The chemical problem here is a mostly polar, positively charged surface with only small greasy patches. A binder has to answer several lysines and an arginine with negative charge, cope with a lone aspartate among them, fit closely against a glycine-containing strand edge, and still find some hydrophobic contact. The target is a lytic transglycosylase domain-containing protein from Yersinia; enzymes of this family cleave the glycan strands of bacterial peptidoglycan. The binder is a 79-residue minibinder. All structures and binding effects described here are computed inferences, not observations.

Target sequence: MPEIILEAIIINESGGKPDARNINKNGSHDYGLMQINTINIDPLKSQGIIKNKQALMQPCTNIEAGAYLLSQKFKKHGYSWRAVGAYHSETAHYRDKYASKIMKIVNSGPDFAQRNASLLRSTPTY

Starting design: MTVEEYIEKLERKKKEAGGDPEKFLAAVVEPGVDLLRKLAKKMTPEEKERLISLLESAAASADPDDRQSFEKYIKIIRQ

Predicted complex (target, then binder):
């Protein structure tokens, strides 16, 4: 998985804030850098990636969880912008809209990764 | 889906969650609030109480975030 895709998702989801928390209209919650949703907590625990949902507030753990979820989308949809959109939603309208947002961030310029690298370097790797 | 099918599905999911309100909440939010709003209009008082009791039991042992989410669903049912 290209690191630039993960960085773009992090920017879009949380702006690089590891303590980001949101409640969705359906009552689910989104946690941390990659805004991991309530529905993914049990699968992530079953995979041994997190021990509890509080671990999602840890930057490295959140990125590992988000990368795992994204990898499952690549397995399902292929290495494609469809898979990136599916990170957000499997519903075609929302999926394609999200993919376009991430693609725009990736294409924002050659120094995009450098300007955001300090946020990622401050994230514990483990 | 009918009201009875919806309630039976959530009763089954709560049993599968084994007393873990976090796991049960994932099952509750997956179908979305719009489905609940539609079905709540068709629920009898007995059906409402059956579902509210299920949600209140989970909310009682949930952390503050998850409790807030269960209470949102309970309020919709009571409207």
């Amino acid at each position: 998985m290209p690191e630039i895709i993960l960085e773009a998702i992090i920017i879009n989801e949380s702006g690089g804030k590891p303590d980001a928390r949101n409640i969705n209209k359906n009552g689910s919650h989104d946690y941390g850098l990659m805004q991991i949703n309530t529905i993914n907590i049990d699968p992530l625990k079953s995979q041994g990636i997190i021990k509890n949902k509080q671990a999602l507030m840890q930057p490295c753990t959140n990125i590992e969880a988000g990368a795992y979820l994204l990898s499952q989308k690549f397995k399902k949809h292929g290495y494609s912008w469809r898979a990136v959109g599916a990170y957000h939603s499997e519903t075609a309208h929302y999926r394609d809209k999200y993919a376009s947002k991430i693609m725009k961030i990736v294409n924002s310029g050659p120094d995009f990764a450098q300007r955001n690298a300090s946020l990622l370097r401050s994230t514990p790797t483990y | 889906m009918t009201v009875e099918e919806y309630i039976e599905k959530l009763e089954r999911k709560k049993k599968e969650a084994g007393g873990d309100p976090e796991k049960f909440l994932a099952a509750v939010v997956e179908p979305g609030v719009d489905l609940l709003r539609k079905l709540a209009k068709k629920m009898t008082p007995e059906e409402k109480e059956r579902l509210i009791s299920l949600l209140e039991s989970a909310a009682a042992s949930a952390d503050p975030d998850d409790r807030q989410s269960f209470e949102k669903y309970i309020k919709i049912i009571r409207q």

On the target, the basic residues are Arg21, Lys25, Lys45 and Lys53, and the aspartate is Asp42. Ile23, Ile39 and Ile41 supply the greasy contacts, while Asn26, Gly27, Ser28 and His29 form the polar edge. The binder meets this surface with two helices. From helix 2, Glu22 pairs with target Lys45 and lies against Ile41 and Lys53, Lys23 lies against Asp42, Leu25 against Thr38, and Val29 against Asn26, Gly27 and Ser28. Around helix 5, binder Asp63 and Asp66 form salt bridges with target Lys53, Asp65 pairs with Arg21 and also engages His29 and Tyr31, and Ser69 and Tyr73 hydrogen-bond to the target backbone at Gly27 and Asn26. Val33, in helix 3, touches Asn26.

### Trial 1: Glu22Ile with Ser69Gly

Two mutations go in together. Binder Glu22 forms a salt bridge with target Lys45 and rests on Ile41 and Lys53. Binder Ser69 hydrogen-bonds to the backbone of Gly27 and to His29. Swapped into the best design so far, the pair is predicted to impair binding to the target severely, so neither mutation is kept. The model does not settle on a reliable placement, so new contacts cannot be read. A likely reason is that both polar partnerships are lost, though the pair does not show which matters more.

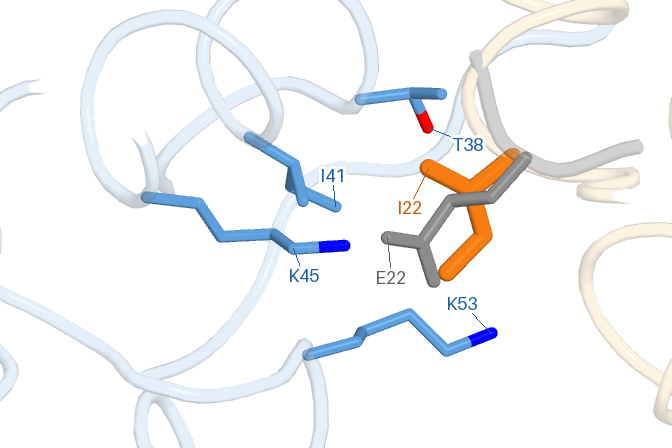
Close-up of Glu22Ile, with the old side chain in gray, the new one in orange and target residues Thr38, Ile41, Lys45 and Lys53 in blue. The close-ups each come from a single predicted structure, whose polar contacts are dashed; the text counts only contacts that most of the models share.

### Trial 2: Lys23Phe

Binder Lys23, on helix 2, lies against target Asp42, the one acidic residue in the site. The mutation replaces its positive charge with an aromatic ring. The Lys23Phe variant shows much poorer predicted binding, and Lys23 stays. No dependable pose comes out of the model for this variant. The likely cost is the loss of a positive charge beside Asp42, which a phenylalanine cannot replace.

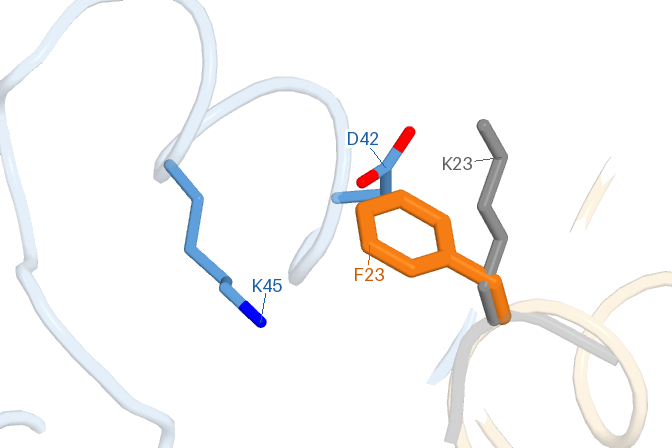
Close-up of Lys23Phe, the variant laid onto the earlier design's pose, with target residues Asp42 and Lys45.

### Trial 3: Lys23Arg with Asp66Ser

Here binder Lys23, beside target Asp42, becomes arginine, keeping its charge. At the same time Asp66, on helix 5, gives up the carboxylate that pairs with target Lys53. From what the model says, the combination likely diminishes binding, by a clear but not extreme margin, and is set aside. Arg23 still lies against Asp42 and now forms a salt bridge with it, while Ser66 keeps only a hydrogen bond to Lys53. Elsewhere, the salt bridge from binder Glu22 to Lys45 disappears. The weaker answer to the target's lysines may outweigh the gain at Asp42, but the two mutations are not separated.

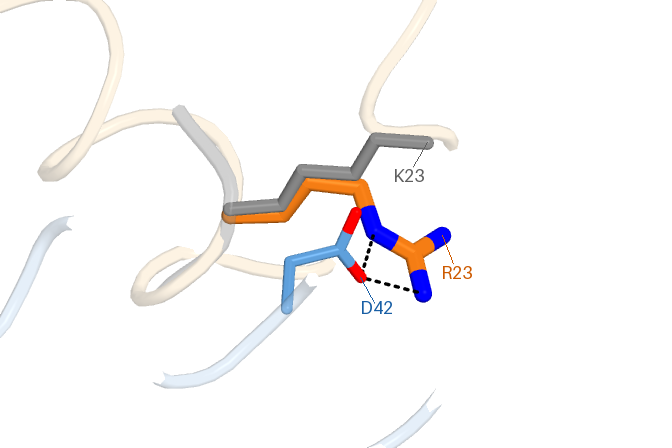
Close-up of Lys23Arg, with target residue Asp42.

### Trial 4: Glu22Ser with Lys72Tyr

Binder Glu22 again loses its carboxylate, this time to a small hydroxyl side chain, and with it the pairing to target Lys45. Lys72, on helix 5, has only marginal contact with target Lys25 and Gly27 and becomes tyrosine. Entry for the pair, binder against the target: a large predicted regression from the best design so far, which stays unchanged. The interface cannot be modelled with confidence. Losing the negative charge at position 22 is a plausible contributor, but the effect of Tyr72 cannot be told apart from it here.

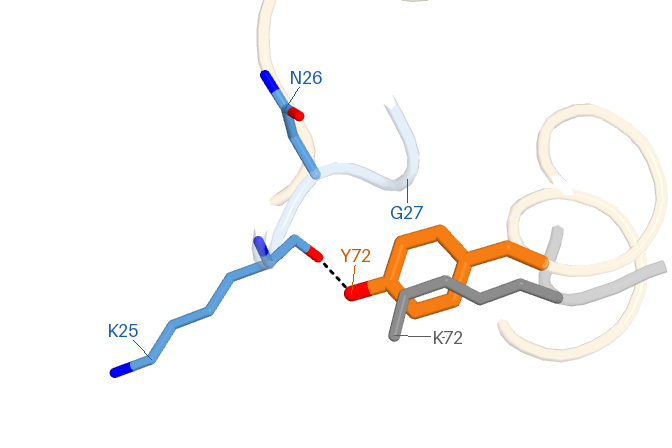
Close-up of Lys72Tyr, with target residues Lys25, Asn26 and Gly27.

### Trial 5: Asp63Ser

Binder Asp63 sits in the loop ahead of helix 5 and forms a salt bridge with target Lys53. Serine is polar but uncharged. The entry for Asp63Ser lists its predicted effect on binding as strongly unfavorable, and Asp63 is retained. The variant's pose is too uncertain to interpret. Because this mutation is tested alone, the drop belongs to position 63, and the missing negative charge opposite Lys53 is the likely reason.

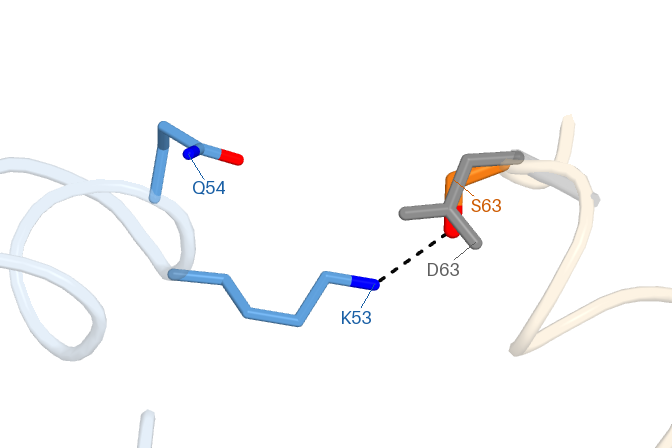
Close-up of Asp63Ser, with target residues Lys53 and Gln54.

### Trial 6: Glu22Met

Position 22 is now changed by itself. Methionine is about as long as glutamate and could still lie against target Ile41, but it cannot pair with Lys45. Swapped into the best design so far, the Glu22Met change is predicted to impair binding to the target by a wide margin, and Glu22 stays. The model offers no trustworthy position for the new side chain. Similar size does not rescue the design, which suggests that charge matters more than greasy bulk here.

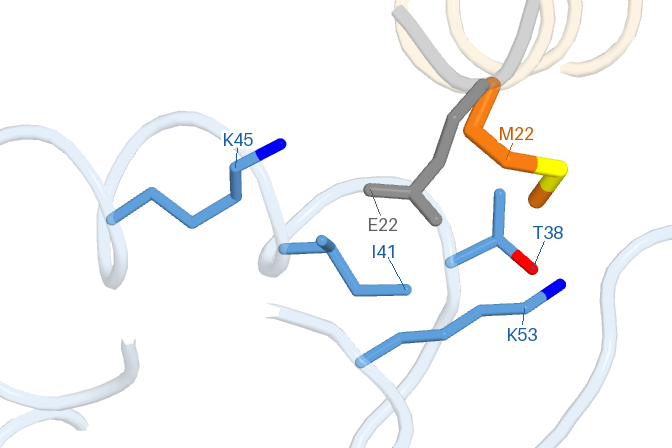
Close-up of Glu22Met, the variant laid onto the earlier design's pose, with target residues Thr38, Ile41, Lys45 and Lys53.

### Trial 7: Glu22Arg with Asp65Asn

Both mutations touch charge. Binder Glu22, the partner of target Lys45, becomes positive. Asp65, on helix 5, pairs with target Arg21, hydrogen-bonds to Tyr31 and lies against His29, which its backbone also hydrogen-bonds; asparagine removes its charge. The double variant shows far poorer predicted binding and is not carried forward. Its contacts cannot be assigned reliably. Placing an arginine near Lys45 and Lys53 should be repulsive, and a neutral residue opposite Arg21 should pair less well, but the shares of the two are unknown.

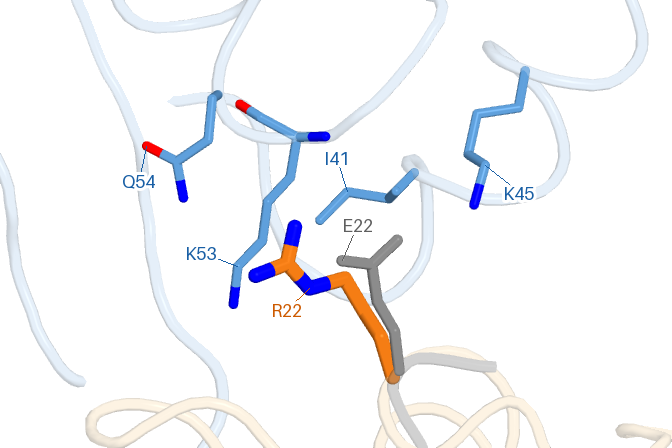
Close-up of Glu22Arg, the variant laid onto the earlier design's pose, with target residues Ile41, Lys45, Lys53 and Gln54.

### Trial 8: Glu30Arg

Binder Glu30 lies near the end of helix 2 and has no lasting contact with the target. The mutation reverses its charge and lengthens the side chain. From what the model says, Glu30Arg likely enhances binding by a clear margin, so Arg30 is carried forward in the best design so far. The new side chain only grazes target Ile39. That contact is too slight to explain the gain, and the cause remains open.

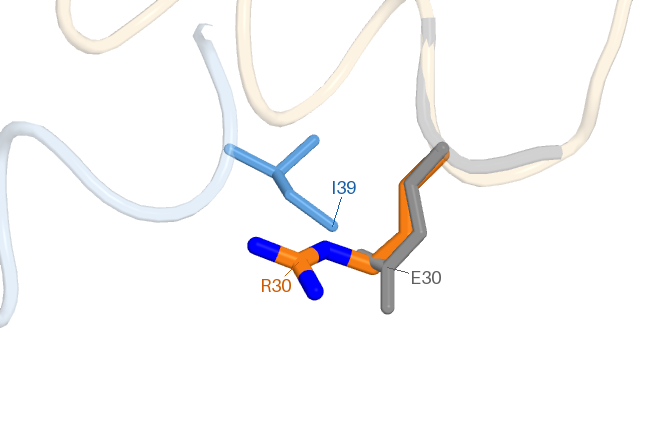
Close-up of Glu30Arg, with target residue Ile39.

### Trial 9: Glu22Ser with Val29Gln

With Arg30 in place, binder Glu22 keeps its salt bridge to target Lys45, and Val29 lies against Ser28. Serine removes the charge at the first position, and glutamine puts a polar side chain at the second. Entry for the pair, binder against the target: a large predicted regression from the best design so far, and both original residues stay. No firm pose is available. The loss of charge opposite Lys45 is a likely factor, while the contribution of Gln29 stays unresolved.

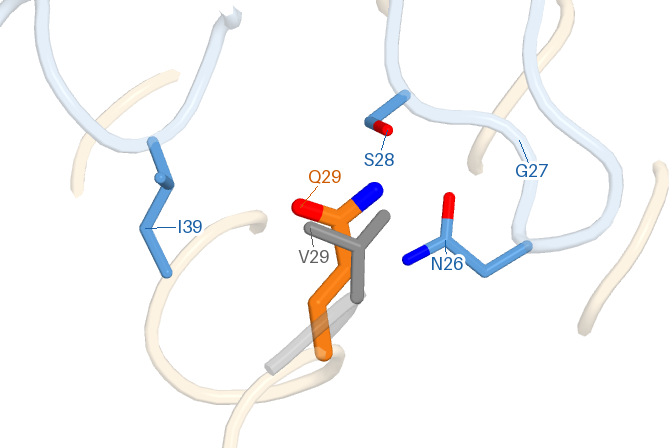
Close-up of Val29Gln, with target residues Asn26, Gly27, Ser28 and Ile39.

### Trial 10: Ser69Ile

Binder Ser69 fits against target Gly27, hydrogen-bonds to that residue's backbone and also hydrogen-bonds to His29. Isoleucine is larger and has no polar group. The entry for Ser69Ile lists its predicted effect on binding as heavily unfavorable, and Ser69 remains. This time the contacts are readable: Ile69 lies against Gly27, Ser28 and His29, but both hydrogen bonds are gone. Binder Val29 also loses Ser28, and Gln68 loses Ile23. Lys72 gains contact with Gly27, while binder Asp20 comes close to the like-charged Asp42. More greasy contact probably does not repay the lost hydrogen bonds.

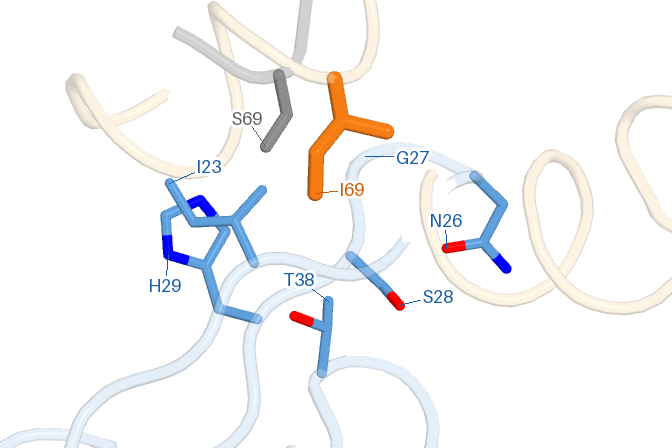
Close-up of Ser69Ile, with target residues Ile23, Asn26, Gly27, Ser28, His29 and Thr38.

### Trial 11: Ala26Leu

Binder Ala26, on helix 2, has only light contact with target Thr38 and Ile39. Leucine adds bulk while staying hydrophobic. Swapped into the best design so far, the Ala26Leu change is predicted to impair binding to the target greatly, and Ala26 stays. The model cannot place the variant securely. Since the hydrophobic character is unchanged, the extra size is the likely difficulty.

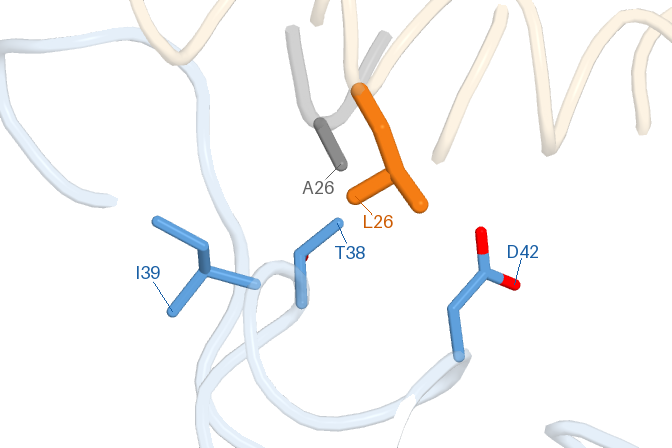
Close-up of Ala26Leu, with target residues Thr38, Ile39 and Asp42.

### Trial 12: Glu22Asp

Binder Glu22 forms a salt bridge with target Lys45. Aspartate keeps the negative charge on a shorter side chain. The Glu22Asp variant shows clearly better predicted binding, so Asp22 joins Arg30 in the best design so far. Asp22 now pairs with Lys53 and lies against Ile41 and Lys53, while binder Asp20 takes up the salt bridge with Lys45. Ala26 also reaches Ile39, and Val29 reaches Gly27. The likely benefit is that both lysines now have an acidic partner on this side of the binder.

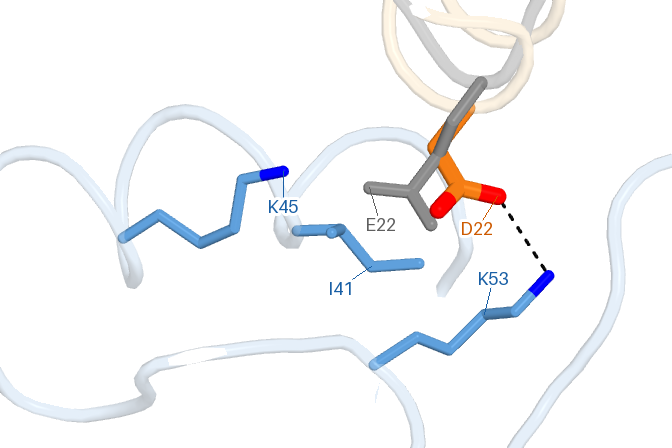
Close-up of Glu22Asp, with target residues Ile41, Lys45 and Lys53.

### Trial 13: Lys72Tyr

Tyrosine returns at position 72, now alone. Binder Lys72 hydrogen-bonds through its side chain to the backbone of target Lys25. From what the model says, Lys72Tyr likely diminishes binding by a large margin, and Lys72 stays. Tyr72 keeps the hydrogen bond and adds contact with Lys25, Asn26 and Gly27, and binder Asp65 gains contact with Tyr31. In exchange, Asp22 no longer lies against Lys53, and Val29 loses Asn26 and Gly27. The bulky ring may disturb its neighbors, but these contacts do not fully explain so large a drop.

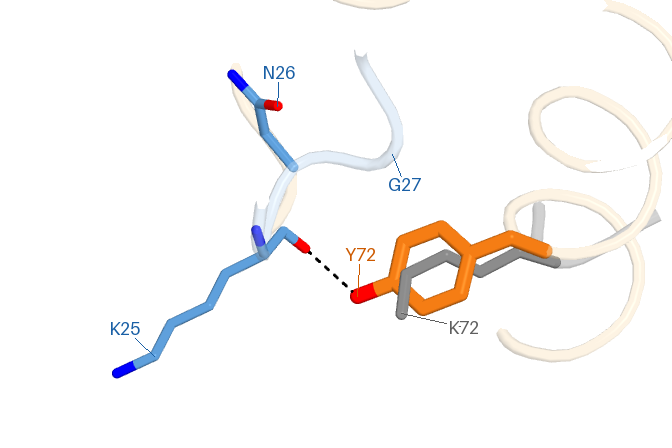
Close-up of Lys72Tyr, with target residues Lys25, Asn26 and Gly27.

### Trial 14: Asp22Ala with Leu25Ser

Binder Asp22 pairs with target Lys53 and lies against Ile41, and Leu25 lies against Thr38. Alanine removes the charge, and serine replaces a greasy side chain with a small polar one. Entry for the pair, binder against the target: a large predicted regression from the best design so far, which is left as it is. Ala22 has no lasting contact with the target, and Ser25 only brushes Thr38. Some new contacts form around binder Val29, Asp65 and Gln68, while others there and at Ser69 are lost. The missing charge and the missing greasy contact are both plausible causes, and they are not separated.

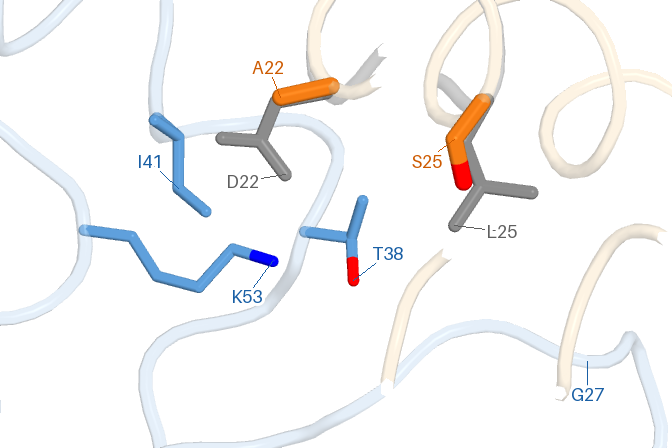
Close-up of Asp22Ala and Leu25Ser, with target residues Gly27, Thr38, Ile41 and Lys53.

### Trial 15: Ala26Leu

The same mutation is tried again in the newer background, where binder Ala26 lies against target Ile39. The entry for Ala26Leu lists its predicted effect on binding as strongly unfavorable, and alanine is kept. Once more the modelled placement is too uncertain to read. Extra bulk remains the likely problem, now in two versions of the binder.

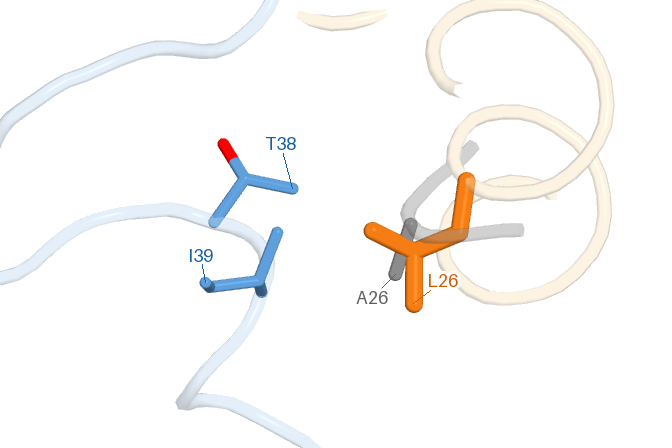
Close-up of Ala26Leu, with target residues Thr38 and Ile39.

### Trial 16: Val33Pro with Ser61Thr

Binder Val33, at helix 3, lies against target Asn26. Ser61, on helix 4, has no lasting contact with the target. Swapped into the best design so far, the pair is predicted to boost binding to the target by a clear margin, and both mutations are carried forward. Pro33 still lies against Asn26, and Thr61 still makes no lasting contact. The contacts therefore do not explain the gain, and neither mutation can be credited alone.

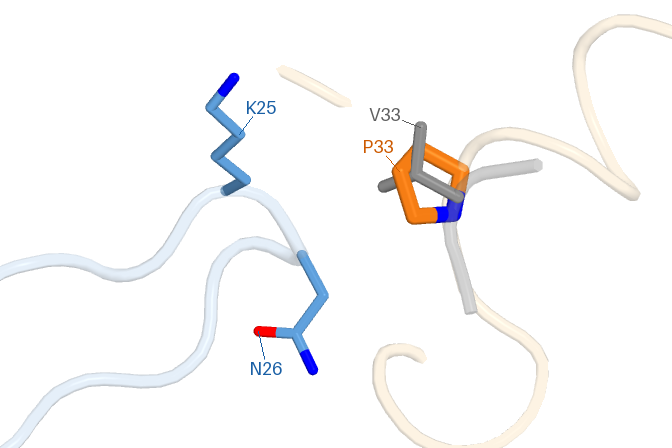
Close-up of Val33Pro, with target residues Lys25 and Asn26.

### The final design

The overall best design carries Glu22Asp, Glu30Arg, Val33Pro and Ser61Thr, and is predicted to bind far better than the starting design. Its modelled interface is confident.

Final design: MTVEEYIEKLERKKKEAGGDPDKFLAAVVRPGPDLLRKLAKKMTPEEKERLISLLESAAATADPDDRQSFEKYIKIIRQ

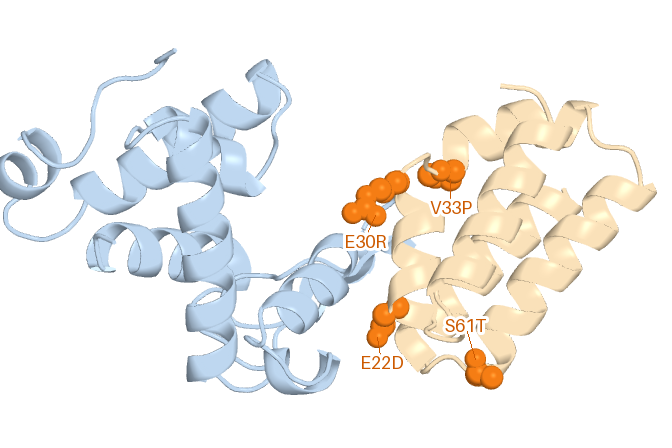
The whole final complex, with the target in pale blue, the binder in pale orange and the side chains that differ from the start as orange spheres.

### What this target wants from a binder

The predictions favor negative charge facing the target's lysines and arginine. At binder position 22 an acid is preferred, and aspartate over glutamate; methionine alone fares badly, as does every pair that removes the acid there. Asp63 also appears important, since serine alone is costly. Asp65 and Asp66 have clear basic partners in Arg21 and Lys53, but were changed only alongside other residues, so their individual weight is uncertain.

Position 23 faces target Asp42 and favors a positive charge over an aromatic ring. Arginine makes a suitable contact there, but its own effect is unresolved.

Close to Gly27, the predictions favor a small side chain that can hydrogen-bond, as Ser69 does; isoleucine is a poor trade. Ala26 should stay small, and Lys72 is preferred to tyrosine. Leu25 and Val29 supply modest greasy contact, though their replacements were tested only in pairs. Tyr73 holds the backbone of Asn26 and was never varied.

Arg30 is favored for reasons its contacts leave unclear, and Pro33 with Thr61 is favored only as a pair. What the predictions advise against is removing acids near the lysines, or adding bulk where helices 2 and 5 sit close to the target. A new contact is not enough if it costs a charge pair, a hydrogen bond or the fit of neighboring residues.